How does a helical protein grip the face of a β-sheet? This site offers hydrophobic side chains to cover, backbone groups that need hydrogen-bond partners, and charges around the rim, and a binder has to accommodate them all in one pose.

Our target is an AsnC family transcriptional regulator, possibly a single domain of it: MADAIVLITTQADKVSEAAKKIVEIPGVKDVYSVAGDVDLVAIVSADDFDDLSTIIPDGIAKVPGVAGTQTLMAFRTYSREDDLAAFDLGGD

We start from this 92-residue minibinder: SNEYKRVLEEILAEIPNAKTEEEFAELLLEKMKGLVKKFTPNQKKIFKAFHRFMTETFGEMRRNGSSNEEIEEEMRGLLEKFFSIVERLLPH

Structure prediction before any mutation:
């Protein structure tokens, strides 16, 4: 399983329109609007690397109004249960 | 904000003391816990993604023999990007 944070710039008048299309792409879990150098942040999860190349360059990057993407990719080692153990901040 | 900047500098100062990916993951949670208590649910989701990405990047840099200074510079960039996003996050 591969996860990515995708930082997205759009044409100025296309932010909301692009966000609506991006969030519908299979593998895109969340899309957030940001007021700054970046317009949108997408959280993407896929079963393997090949799916990410479908979701990001073939999907997100082709949405009308998307001007650029920067991908921060997190890799997992196989057969790990520590990412399923719940995000435990309490540490008890 | 000044609080974000202060927390960022506290994290960077402790990098030499974190030898493993797991130690860095715990360091991030410890230093961020006061801020995370005040985060919205969306800010927490973004933090969870960045926490995973930063800890994997830290571990990779340690395994590759990067210096503490190189790791500090990379983590500074990621933390600044994270704080910029959460400060400017818009509701959707």
């Amino acid at each position: 399983m591969a996860d990515a944070i995708v930082l997205i710039t759009t044409q100025a008048d296309k932010v909301s329109e692009a966000a609506k299309k991006i969030v519908e792409i299979p593998g895109v879990k969340d899309v957030y609007s940001v007021a700054g150098d970046v317009d949108l942040v997408a959280i993407v999860s896929a079963d393997d690397f090949d799916d990410l190349s479908t979701i990001i360059p073939d999907g997100i990057a082709k949405v009308p109004g998307v001007a650029g993407t920067q991908t921060l990719m997190a890799f997992r080692t196989y057969s790990r249960e520590d990412d399923l153990a719940a995000f435990d901040l309490g540490g008890d | 904000s000044n609080e974000y900047k202060r927390v960022l500098e506290e994290i960077l100062a402790e990098i030499p003391n974190a030898k493993t990916e797991e130690e860095f993951a715990e360091l991030l949670l410890e230093k961020m816990k006061g801020l995370v208590k005040k985060f919205t649910p969306n800010q927490k989701k973004i933090f969870k993604a960045f926490h995973r990405f930063m800890t994997e990047t830290f571990g990779e840099m340690r395994r590759n023999g990067s210096s503490n200074e190189e790791i500090e510079e990379e983590m500074r960039g990621l933390l600044e990007k994270f704080f910029s996003i959460v400060e400017r996050l818009l509701p959707h």

Every structure here is a prediction, and every effect on binding is computed from those structures rather than measured.

At the outset, the binder's third helix lies across target residues Y32, I5 and L72. Its fourth helix and the following loop reach target S33 through A35, while its second and third helices meet target F87. We make each variant from the current lead and compare it with that lead.

## Variant 1: F53W and R88W

We begin with two tryptophans. Binder F53, in the third helix, rests on target L72, M73 and A74, while binder R88, in the fourth, touches target A35 and shares a backbone hydrogen bond with it.

The variant scores below the starting design, which remains the current lead. No reliable pose emerges. Added bulk may be the trouble, but this pair alone cannot tell us at which position.

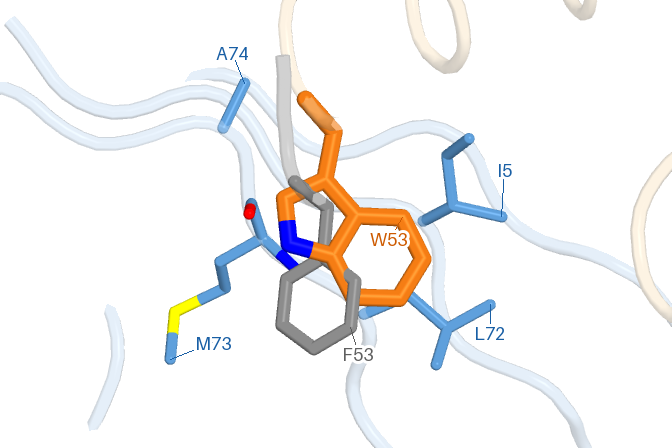
F53W near target I5, L72, M73 and A74, with the old side chain in gray, the new one in orange and target residues in blue. Here and below, any dashes link polar atoms that lie close in one sampled model; the text counts only contacts that most of the models share.

## Variant 2: L89A

In the binder's terminal loop, L89 leans against target Y32. Trimming it to alanine gives a poorer predicted binder, so leucine stays. The complex is too uncertain to read, but a methyl group probably cannot cover the tyrosine ring as leucine does.

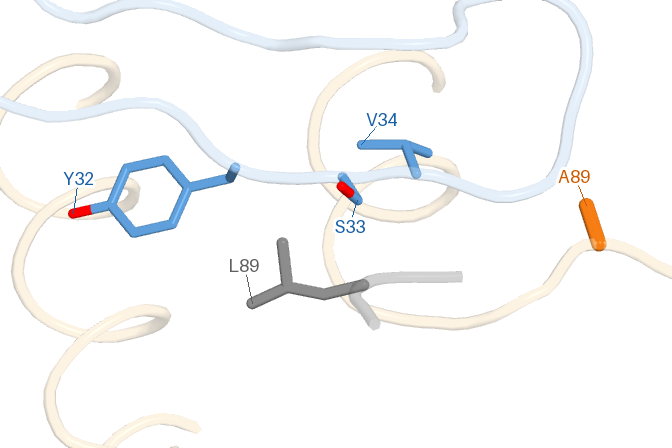
L89A near target Y32, S33 and V34, with the variant laid onto the earlier design's pose.

## Variant 3: F53W

Now we take F53W by itself, enlarging the binder ring that sits on target L72, M73 and A74. Predicted binding is weaker, and the current lead stands. Again there is no dependable pose, but this replacement is evidently enough to do harm, perhaps because the indole cannot fit between helix and sheet.

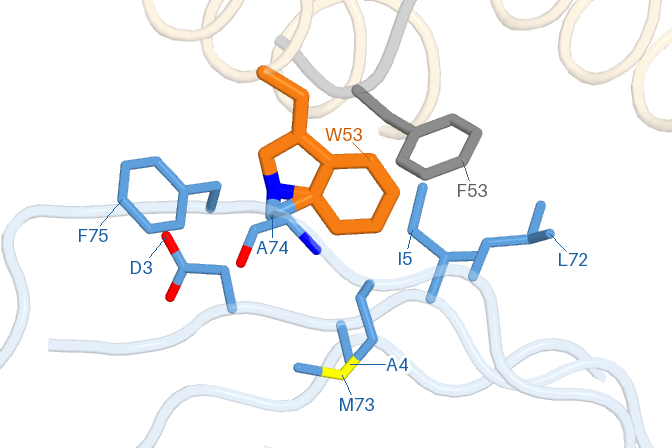
F53W among target D3, I5 and L72 through F75.

## Variant 4: R88N

Here binder R88, the long, charged residue against target A35, becomes a short, neutral asparagine. This variant outperforms the starting design in silico and becomes the current lead.

N88 keeps the backbone hydrogen bond and touches target G36 as well as A35. Elsewhere, binder R52 no longer sits near the like charge of target R76. A closer fit to the target loop and less repulsion could both contribute.

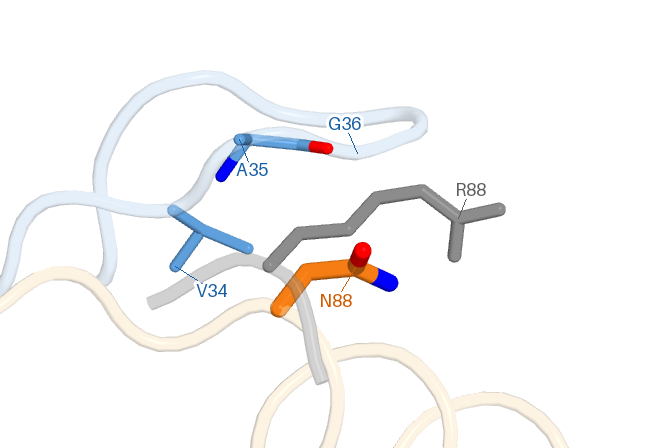
R88N beside target V34, A35 and G36.

## Variant 5: E22D and I46M

Binder E22, in the second helix, only grazes target R80, and binder I46, in the third, presses on target Y32. They become aspartate and methionine, preserving charge and hydrophobicity respectively.

The variant scores far below the current lead, and both replacements are dropped. With no trustworthy pose, we can only suspect that Y32 prefers the branched shape of isoleucine. An effect of E22D cannot be excluded.

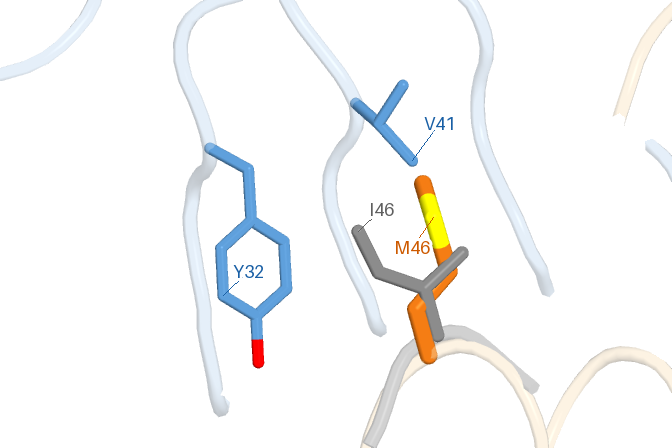
I46M near target Y32 and V41, with the variant placed on the earlier design's pose.

## Variant 6: N42Y and F53M

Along the binder's third helix, N42, which touches target Y32, becomes tyrosine, and F53, over target L72 through A74, becomes methionine. The pair underperforms in silico and is not kept.

Binder Y42 still meets Y32, M53 touches target I5 and L72 but leaves M73 and A74, and binder E56 picks up target R76. Thinner coverage of that strand might be the cost, or the bulkier tyrosine might.

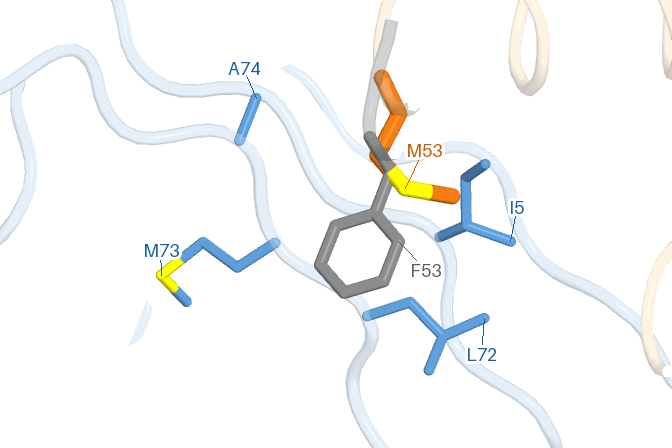
F53M with target I5, L72, M73 and A74.

## Variant 7: N42A and F53V

At the same binder positions, N42 beside target Y32 becomes alanine, and F53 on target L72 through A74 becomes valine. The result is a better predicted binder, and both replacements join R88N in the current lead.

The pose changes, with A42 still on Y32 and V53 against target I5, L72 and M73. Compact side chains may let the helix settle more comfortably on the sheet, though neither replacement can take the credit alone.

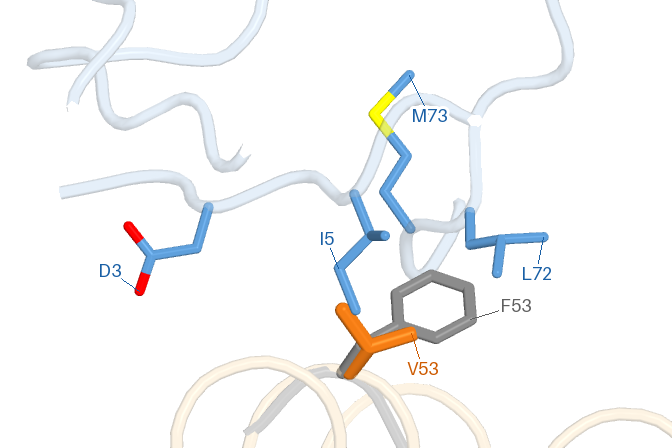
F53V near target D3, I5, L72 and M73, with the old binder laid onto the new pose.

## Variant 8: E60M

Binder E60, further along the third helix, now lies against target F75. With methionine there, predicted binding is essentially unchanged, so we keep glutamate. M60 finds no lasting contact, while binder E56 gains a hydrogen bond to the F75 backbone. The loss and the gain may offset each other.

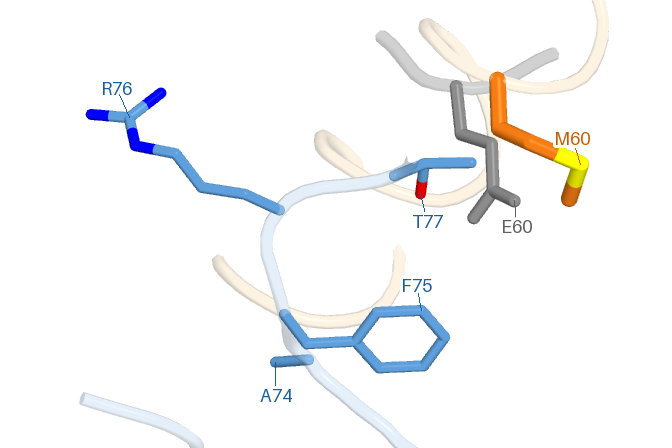
E60M near target A74, F75, R76 and T77.

## Variant 9: E56S

One helical turn back, binder E56 rests on target A74, and the replacement is serine. This variant scores above the current lead and takes its place.

S56 retains A74 and hydrogen-bonds to the backbone of target F75. The binder also repositions, and its V53 lets go of target M73. Plausibly, a short hydroxyl side chain satisfies the backbone without bringing a charge against the sheet.

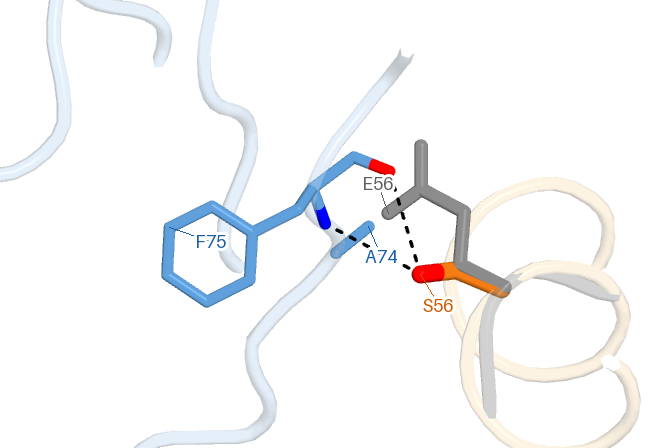
E56S beside target A74 and F75, with the old binder superimposed on the new pose.

## Variant 10: S56W and L78F

Binder S56, on target A74 and bonded to the F75 backbone, becomes tryptophan. Binder L78, which meets target L72 from the fourth helix, becomes phenylalanine. The variant scores about level with the current lead, and neither replacement goes forward.

W56 covers target M73 through F75 and still bonds to that backbone, while F78 stays on L72. Binder H51 and V53 gain target L84 and M73 respectively. Extra contact, then, need not mean stronger predicted binding.

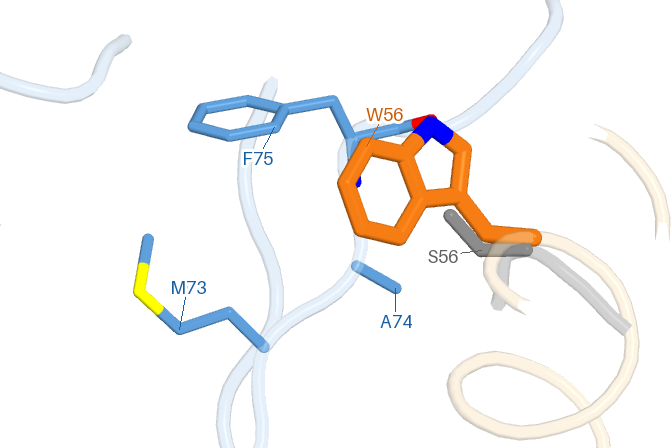
S56W against target M73, A74 and F75.

## Variant 11: E60M

We return to E60M in a different setting, since binder E60 has no stable target partner in the current lead. The two designs perform alike in silico, and glutamate stays. The pose moves and M60 reaches target F75, so this contact appears to be worth little.

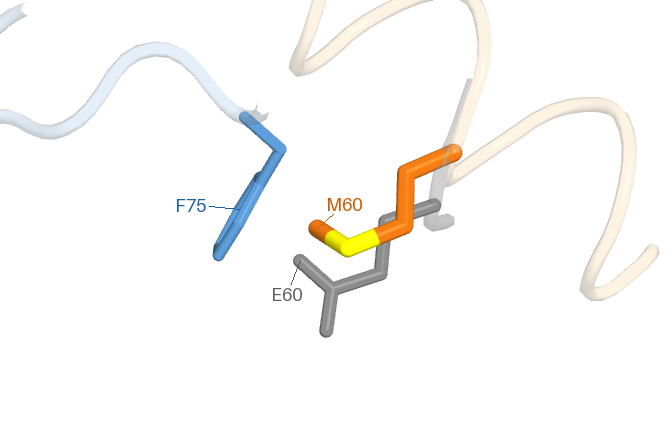
E60M next to target F75.

## Variant 12: L90P

Binder L90, in the terminal loop, lies along target S33, V34 and A35, and its backbone hydrogen-bonds to that of S33. Proline here weakens predicted binding, so we retain leucine.

P90 merely brushes S33, and the hydrogen bond is gone. Proline has no amide hydrogen and restricts the backbone, either of which could spoil pairing with a strand.

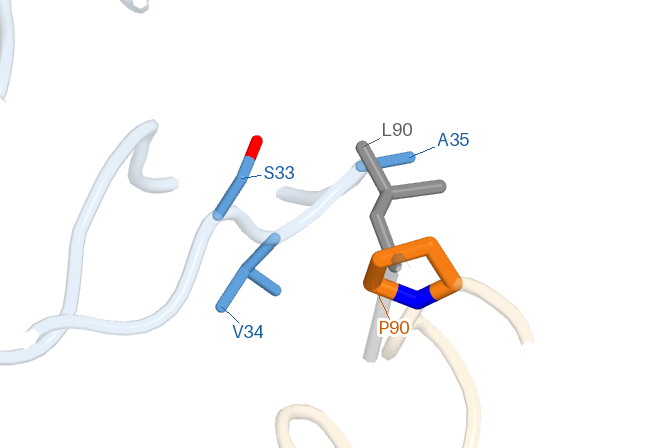
L90P alongside target S33, V34 and A35.

## Variant 13: R63E

This replacement reverses the charge of binder R63, a third-helix residue with no persistent target contact. Predicted binding holds steady, and the current lead is unchanged.

E63 is just as unengaged, which probably explains the tolerance. Elsewhere, binder K33 meets target F87 and binder H92 hydrogen-bonds to target S33, without evident benefit.

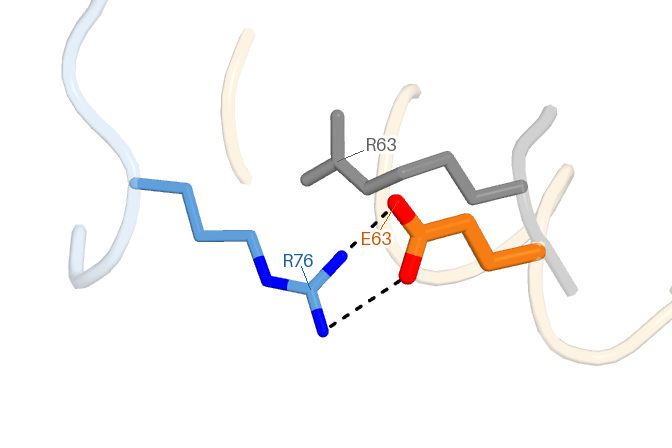
R63E with target R76.

## Variant 14: N88V

Binder N88, nestled against target A35 and G36 and backbone-bonded to A35, becomes valine. This is a far poorer predicted binder, and asparagine stays.

V88 keeps the A35 contact and bond but loses G36. Meanwhile, binder H51 and S56 gain packing on target L84 and F75, and binder R52 forms a salt bridge with target E81. These contacts hardly explain so large a drop. Perhaps β-branched valine suits the end of this helix less well than asparagine.

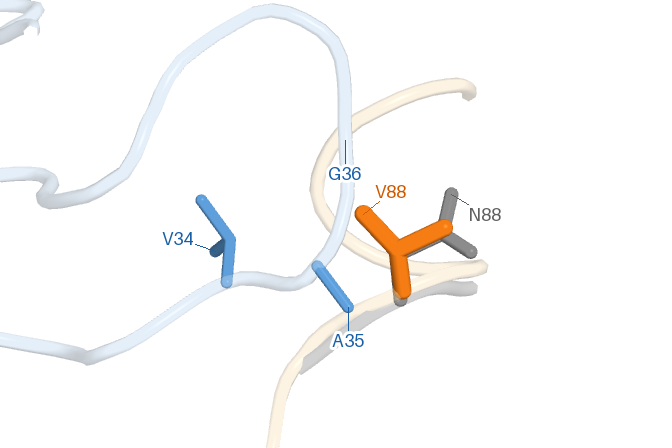
N88V beside target V34, A35 and G36.

## Variant 15: R52D

In the current lead, binder R52 on the third helix forms salt bridges with target D3 and D83, and is again close to target R76. Aspartate in its place scores about the same and is not adopted.

D52 loses those bridges and sits near the like charge of D3, while binder L29 gains contact with the target's L89. Relief from R76 repulsion may balance the losses.

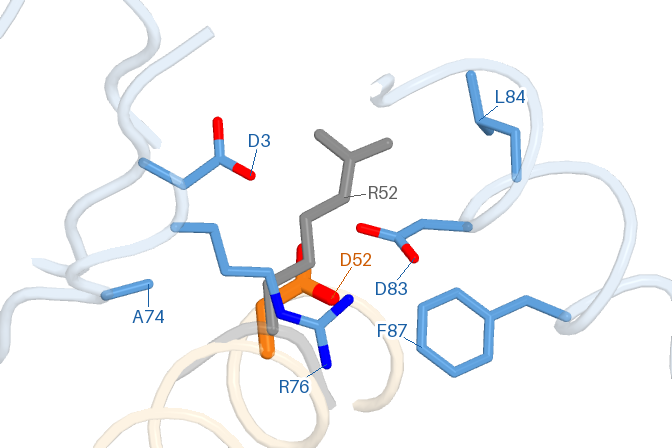
R52D among target D3, R76, D83 and their neighbours.

## Variant 16: E60F and L89A

Binder E60, which has no regular target contact, becomes phenylalanine, and binder L89, on target Y32, becomes alanine. Predicted binding is much weaker, so the current lead stands.

In an altered pose, binder F60, S56 and T57 gather on target F75, while A89 disengages. Binder S56 loses target A74, binder K81 loses target L7, and binder N88 loses its hydrogen bond to target A35. L89A is the likelier cause, given its effect alone, although E60F may contribute.

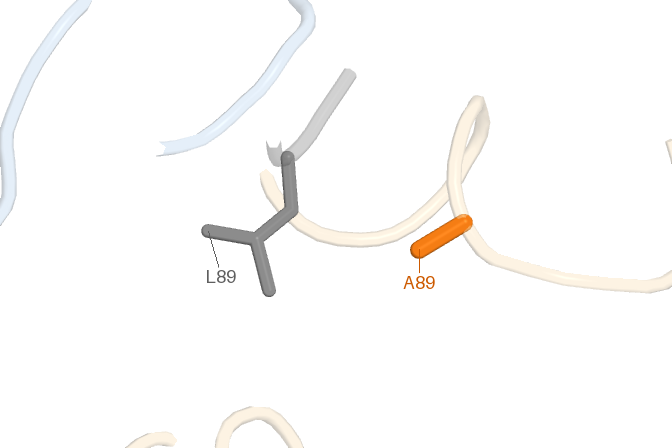
L89A with the old binder laid onto the new pose and no target residue near enough to draw.

## What the predictions favor

The best design overall carries N42A, F53V, E56S and R88N. It scores far above the starting design, and its interface is predicted with confidence.

Its sequence is: SNEYKRVLEEILAEIPNAKTEEEFAELLLEKMKGLVKKFTPAQKKIFKAFHRVMTSTFGEMRRNGSSNEEIEEEMRGLLEKFFSIVENLLPH

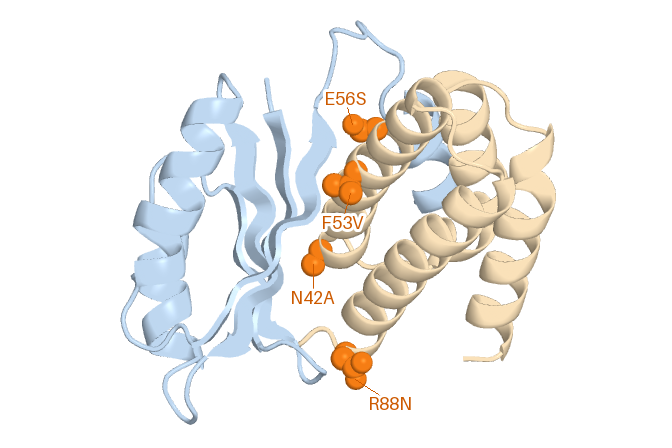
The whole final complex, with the target in pale blue, the binder in pale orange and side chains that differ from the start as orange spheres.

The modelled interface has a hydrophobic centre, where binder A49, F50, V53, L78 and I85 cover target I5, V41, I43 and L72. Binder A42, I46 and L89 surround target Y32, and binder L29, V36 and F47 meet target F87. At the rim, binder K45 pairs with target D30. Many of these positions are never varied, so their role is read from the structure alone.

The predictions favor compact side chains at binder positions 42 and 53, taken together, and a neutral hydrogen-bonding group at 56 for the target F75 backbone, where serine is enough. Along target Y32 through G36, they favor asparagine at binder 88 and leucines at 89 and 90, with the backbone hydrogen bonds intact.

They show little gain from methionine at binder 60 or from charge reversal at 52 or 63. They argue against tryptophan at 53, valine at 88, alanine at 89 and proline at 90, and against pairing E22D with I46M or N42Y with F53M. In these models, the target wants a helix that fits snugly on its sheet and a tail that stays paired with its backbone.